Mutations in a nanobody modelled against a glyoxalase-family protein

The target was a glyoxalase/fosfomycin resistance/dioxygenase domain-containing protein from Campylobacterales.

Target sequence: MKAITLNLAVKDIKETIKYYKENFDFEVQMLVDESKTIFDTQIKEELNYVWAMIHKDNVSLMLQSIESLKEDVGEFFQNLGASLTMYIEVENVDELYLKIKDKVTIYKEIETTWYGQKEFYIKDINGYILGFTSKNS

Starting nanobody, numbered sequentially like the target: QVQLVESGGGLVQAGGSLRLSCAASGSTDSIVYMGWYRQAPGKERELVAAINTFLRAIYYADSVKGRFTISRDNAKNTVYLQMNSLKPEDTAVYYCAALLLNESPYYWGQGTQVTVSS

Structure prediction before any mutation:
Amino acid sequence: MKAITLNLAVKDIKETIKYYKENFDFEVQMLVDESKTIFDTQIKEELNYVWAMIHKDNVSLMLQSIESLKEDVGEFFQNLGASLTMYIEVENVDELYLKIKDKVTIYKEIETTWYGQKEFYIKDINGYILGFTSKNS
Amino acid sequence: QVQLVESGGGLVQAGGSLRLSCAASGSTDSIVYMGWYRQAPGKERELVAAINTFLRAIYYADSVKGRFTISRDNAKNTVYLQMNSLKPEDTAVYYCAALLLNESPYYWGQGTQVTVSS
């Protein structure tokens, strides 16, 4: 086993990209349109997309439209989101919290864990739970 | 990380054919995208044809549709570009590129020259 990469079912590829860029500085690496015949590296507002790969530093996520993912893997979920959390190490969790706390849905407020790390959790635009932490809390 | 090696370039008469190969080596398991780009003298590098291996989707630039065919050897991490009905305007250095999951930069080969004489 060499790597794991999440593929998130999302309601709207363009809206999710904009949400992740605005709040977490993710950038697009690749976009594929709904006909699967146009590959882009920047959003074209007139197109509808079926899949994207976004990244921040060494972290990548795949986003796939609900209908496209159901065609690929079948219907395995009733609602968006998951019974899992994403736990993400960042350089400075306090700086991130201050930047986004008024722009996102906070799921758990920032706190120091019993093992000495600061963390907070948000619920994203599609219902996925992201936890953020940094060392030196 | 991966290394990409292009081969199959050369000199060919207009109307002729060439087959380019791009062999990937190293940490190839995470490749999600392989594409052929070309750059003619004094021009910007352009995407010619590509495969998204996750979606099993294929792209062709309008200038090559119906003449070029991209394919992949599933047993090897090798991508081919079959170039038919070649024109002088297809003359360029052809580069292979790859995008890997969990790695930010696109990887590039050294390029192979294709020259189409009139």

All structures and mutation effects were inferred from computed predictions, not measured.

L55S/A57S/L99A altered the starting nanobody's Leu55, which lay against target Val32 and Trp51, Ala57, against target Phe39, and Leu99, against target Gln29 and Met53. The mutant was predicted to bind far worse. No reliable pose emerged, possibly because shortening both leucines removed nonpolar surface. The starting design remained the reference.

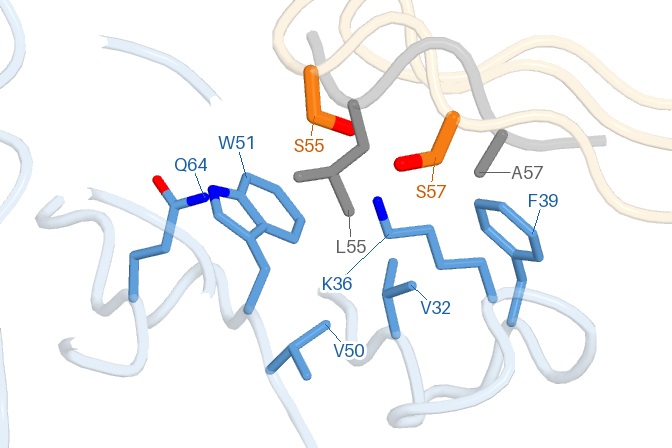
L55S and A57S near target Val32, Phe39 and Trp51, with old side chains gray, new ones orange and target residues blue. Here and below, any dashes link polar atoms that lie close in one sampled model; the text follows the consensus of the predictions, so the two can differ.

N52W/L99M/E103H replaced binder Asn52, which touched target Phe39, Leu99, and Glu103, whose backbone hydrogen-bonded to target Gln29. Predicted binding worsened sharply, and the mutant was dropped. The nanobody could not be placed with confidence; tryptophan may have been too bulky beside the target's phenylalanine.

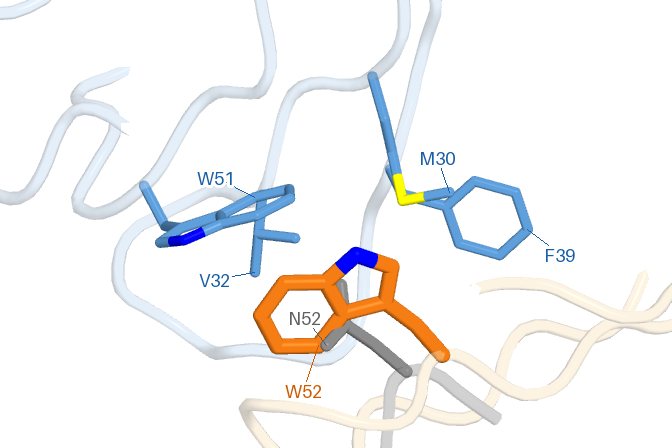
N52W near target Met30, Phe39 and Trp51.

A50P/N52T/Y59P changed three residues in the binder's CDR2 region that all rested on target Phe39. Predicted affinity fell below that of the reference, which was retained. The pose was uncertain. Proline lacks a backbone NH, so two of them could have distorted the strands presenting this surface.

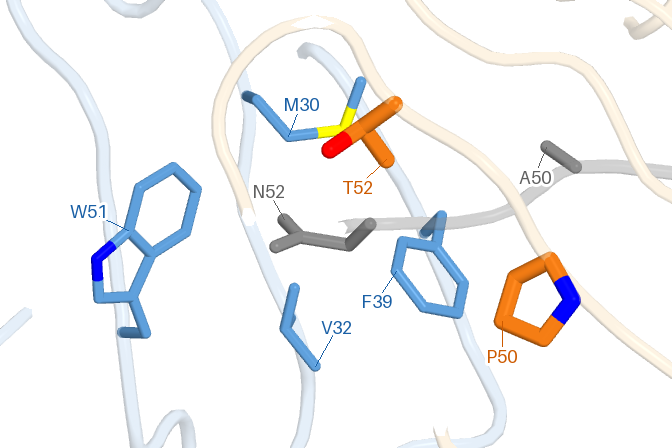
N52T and A50P near target Met30 and Phe39.

I51V/F54L/Y59F involved binder Ile51, which only grazed target Phe39, Tyr59, which leaned on it, and Phe54, which contacted target Asn7, Trp51 and Met62. The consequence was much weaker predicted binding, and the reference stood. No dependable complex was obtained. Although the mutations were conservative, leucine may have fitted the target's tryptophan and methionine less well than phenylalanine did.

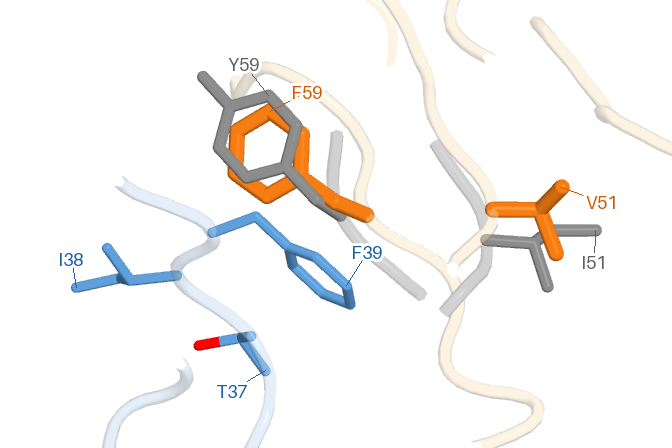
Y59F and I51V near target Thr37, Ile38 and Phe39.

F54Y/A57G/Y59L altered the same binder phenylalanine and two of the residues covering target Phe39. With these in place, the binder was expected to hold the target far less well, and they were discarded. The model settled on no pose. A hydroxyl at binder position 54 might have been costly to bury, while glycine and leucine offered less surface to target Phe39.

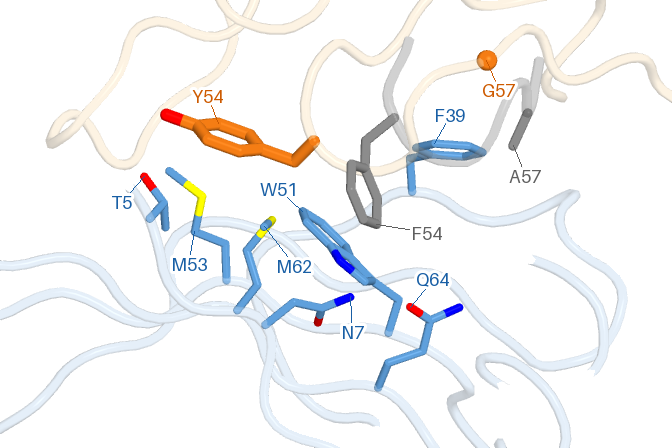
F54Y and A57G near target Phe39, Trp51 and Met62.

Y33F/L99F/Y106F replaced binder Tyr33 in CDR1, which contacted target Met30 and Phe39, along with Leu99 and Tyr106 in CDR3. Tyr106 touched target Met30 and hydrogen-bonded to the backbone of target Gln29. The modelled interface was far weaker, so the reference was unchanged. No clear pose was found, but phenylalanine at binder position 106 lacked the hydroxyl that presumably made that bond.

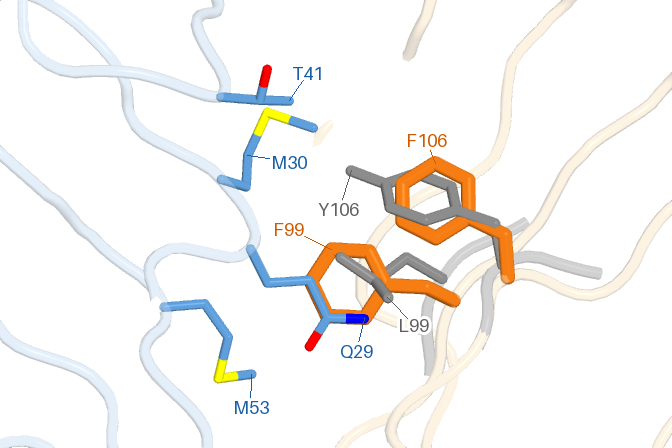
L99F and Y106F near target Gln29, Met30 and Met53.

D29N/F54Y/L99S changed binder Asp29, which formed a salt bridge with target Lys2, together with the hydrophobic contacts Phe54 and Leu99. Predicted binding deteriorated greatly, and the mutant was set aside. Its placement was unresolved. Losing the charge and making two nonpolar side chains more polar could each have contributed.

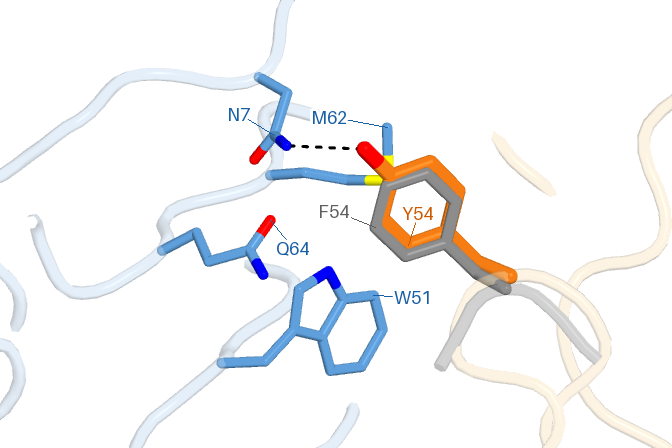
F54Y near target Asn7, Trp51, Met62 and Gln64.

L101T/N102S/S104G fell within the binder's CDR3. Leu101 had touched target Thr5, Met53 and Met62, and Asn102 had hydrogen-bonded to target Thr5 and the Ile4 backbone. Ser104 had bonded to target Gln29, His55 and the Asp57 backbone. Predicted affinity rose above that of the reference, and this mutant took its place. Binder Thr101 hydrogen-bonded to target Thr5 and still touched Met53. Binder Ser102 made no lasting contact, and Gly104 kept only the backbone bond to target Gln29. Since several bonds were lost, the contacts did not readily explain the gain; smaller residues may have let the loop settle more easily.

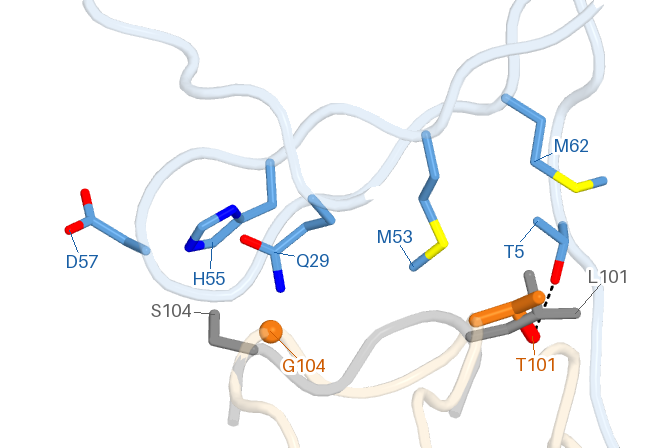
L101T and S104G near target Thr5, Gln29, Met53 and His55.

Y33N/M34I/E103D was built on this new reference. Binder Tyr33 contacted target Met30 and Phe39, Met34 had no steady partner, and Glu103 now only brushed target Met53 and Ser60. The result was stronger predicted binding, and all three mutations were carried forward. Binder Asn33 touched only target Met30, Ile34 made no stable contact, and the Asp103 backbone hydrogen-bonded to target Ser60. That bond may have helped, although no mutation was isolated. An aromatic ring at binder position 33 appeared dispensable.

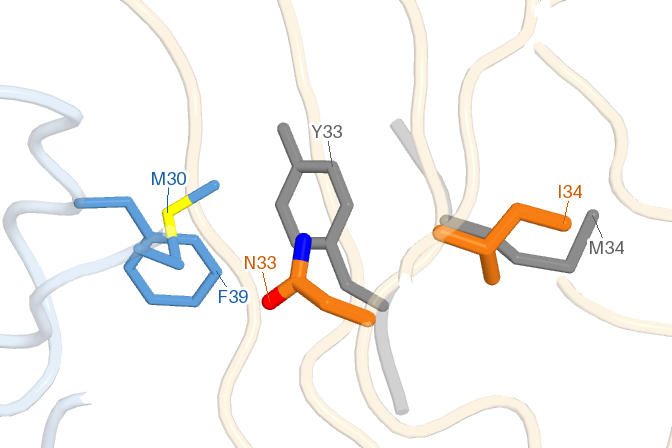
Y33N and M34I near target Met30 and Phe39.

N52S/F54Y/L99F changed binder Asn52 beside target Phe39, Phe54 against target Trp51 and Met62, and Leu99 against target Gln29 and Met53. The nanobody was expected to bind much more poorly, and the reference was kept. No trustworthy pose resulted. Larger residues at binder positions 54 and 99 had also accompanied earlier losses, suggesting little spare room there.

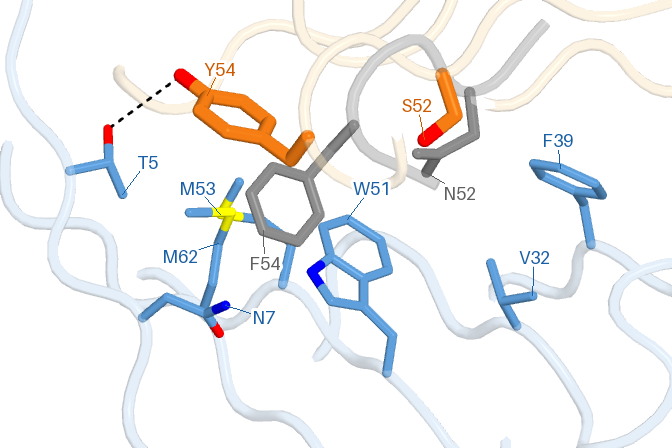
F54Y and N52S near target Phe39, Trp51 and Met62.

V32F/T101L/G104E replaced binder Val32, which touched target Trp51, Thr101, which hydrogen-bonded to target Thr5, and Gly104, whose backbone bonded to target Gln29 and His55. The predicted interface was far poorer, and the mutant was not adopted. It gave no convincing pose. Leucine at binder position 101 had been accommodated in the starting design, so crowding by phenylalanine or glutamate seemed the likelier cause.

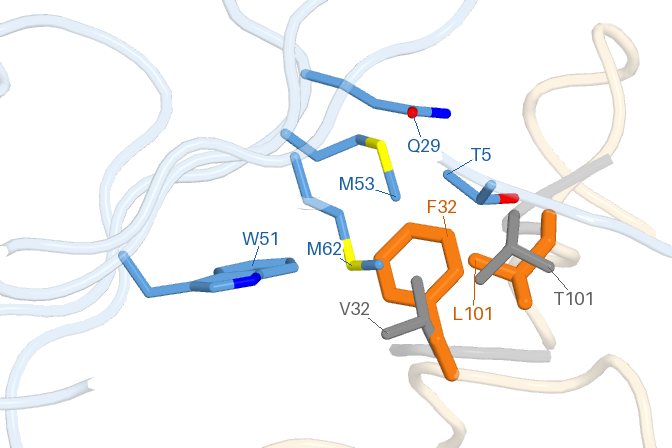
T101L and V32F near target Thr5, Trp51 and Met53.

L55S/A57Y altered binder Leu55, against target Val32 and Trp51, and Ala57, against target Phe39. Computed binding worsened markedly, leaving the reference in place. The binder's position was again uncertain. Serine probably covered the hydrophobic patch poorly, and tyrosine may not have fitted where alanine had.

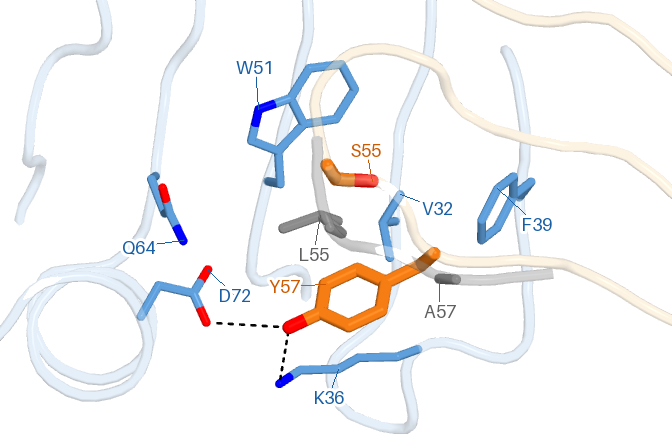
A57Y and L55S near target Val32, Phe39 and Trp51.

N33I/Y106F replaced binder Asn33, which touched target Met30, and Tyr106, which lay against target Gln29 and hydrogen-bonded to its backbone. Predicted affinity stood below that of the reference, which was retained. Both new side chains contacted target Met30, but the bond from binder position 106 disappeared, as did that between binder Asp103 and target Ser60. Nonpolar contact apparently did not compensate.

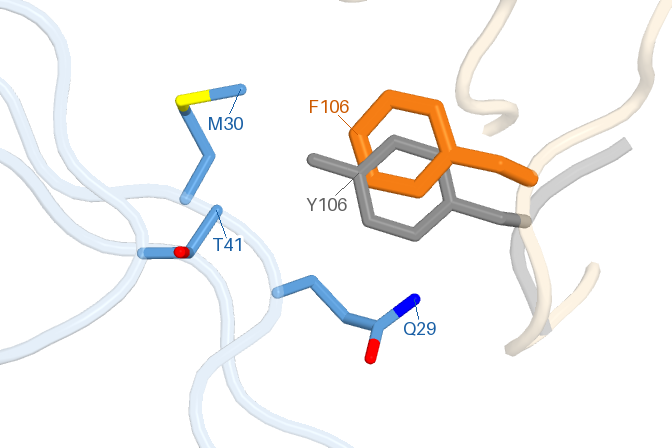
Y106F near target Gln29, Met30 and Thr41.

P105H/Y106W changed the same binder tyrosine and its neighbor Pro105, which made only glancing contact with target Gln29, His55 and Asp57. The consequence was strengthened predicted binding, and the mutant became the reference. Binder His105 hydrogen-bonded to target Asn58 and the Asp57 backbone. Binder Trp106 kept the bond to the target Gln29 backbone, presumably through its indole NH, and lay against target Gln29 and Met30. The backbone bond to target Ser60 passed from binder Asp103 to Thr101. Both new rings combined a hydrogen-bond donor with a broad surface, which probably suited this partly polar region.

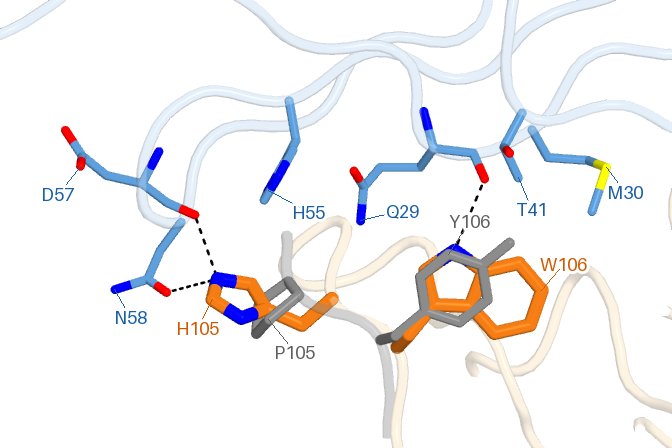
P105H and Y106W near target Gln29, Met30, Asp57 and Asn58.

V32I/F54I/L55F changed three binder residues surrounding target Trp51. Val32 also touched target Met53, Phe54 touched target Asn7 and Met62, and Leu55 touched target Val32. The mutant was expected to bind far less well and was discarded. Binder Ile32 kept the same partners, Ile54 lost target Asn7, and Phe55 additionally reached target Lys36 and Gln64. Binder Thr101 gained a backbone bond to target Thr5, while Gly104 lost its bond to target His55. These shifts did not clearly account for so large a drop, which suggested that shape mattered beyond hydrophobicity.

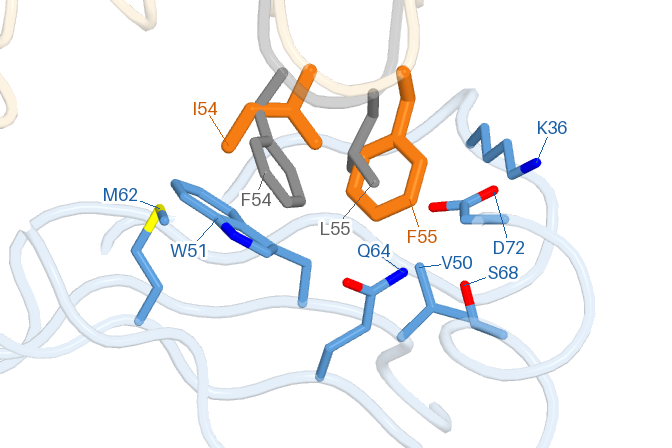
L55F and F54I near target Lys36, Trp51, Met62 and Gln64.

A57Y/L99P/S102H replaced binder Ala57, on target Phe39, Leu99, on target Gln29 and Met53, and Ser102, which scarcely reached target Asn58 and Ser60. The modelled interface was much weaker, and the reference held. No credible pose was obtained. Tyrosine may have crowded target Phe39, and proline may have both removed the leucine's contacts and bent CDR3.

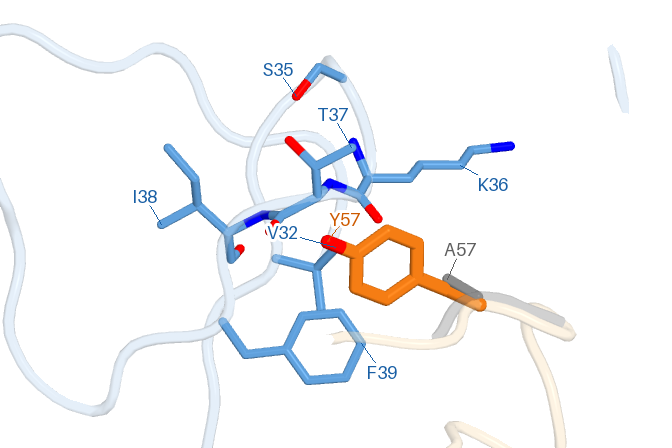
A57Y, overlaid on the reference pose, near target Ile38 and Phe39.

The best design overall carried Y33N/M34I/L101T/N102S/E103D/S104G/P105H/Y106W. It was predicted to bind far better than the starting nanobody, with moderate confidence in its interface.

Final sequence: QVQLVESGGGLVQAGGSLRLSCAASGSTDSIVNIGWYRQAPGKERELVAAINTFLRAIYYADSVKGRFTISRDNAKNTVYLQMNSLKPEDTAVYYCAALLTSDGHWYWGQGTQVTVSS

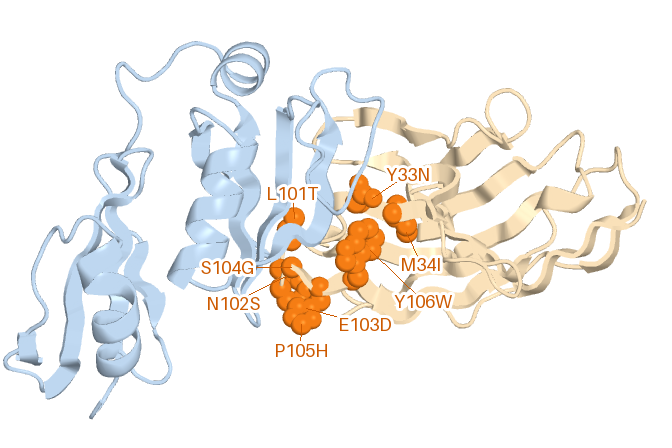
The final complex, with the target pale blue, the binder pale orange and the mutated side chains as orange spheres.

Taken together, the predictions favored keeping the binder's hydrophobic contacts: Val32, Phe54 and Leu55 around target Trp51, and Leu99 against target Gln29 and Met53. They also favored covering target Phe39 with binder Ala50, Asn52, Ala57 and Tyr59, and pairing binder Asp29 with target Lys2. Every mutant touching these positions fared worse, although none changed one alone. The predicted gains came mainly with changes in CDR3, where the favored binder had a small polar Thr101 by target Thr5 and Ser60, and a Gly104 whose backbone bonded to target Gln29 and His55. Rings able to donate hydrogen bonds were favored at binder position 105, facing target Asp57 and Asn58, and at 106, facing the target Gln29 backbone. The predictions argued against bulk at binder position 57, prolines in the CDR2 strands, even conservative replacement of binder Phe54 or Leu99, and removal of the donor at binder position 106.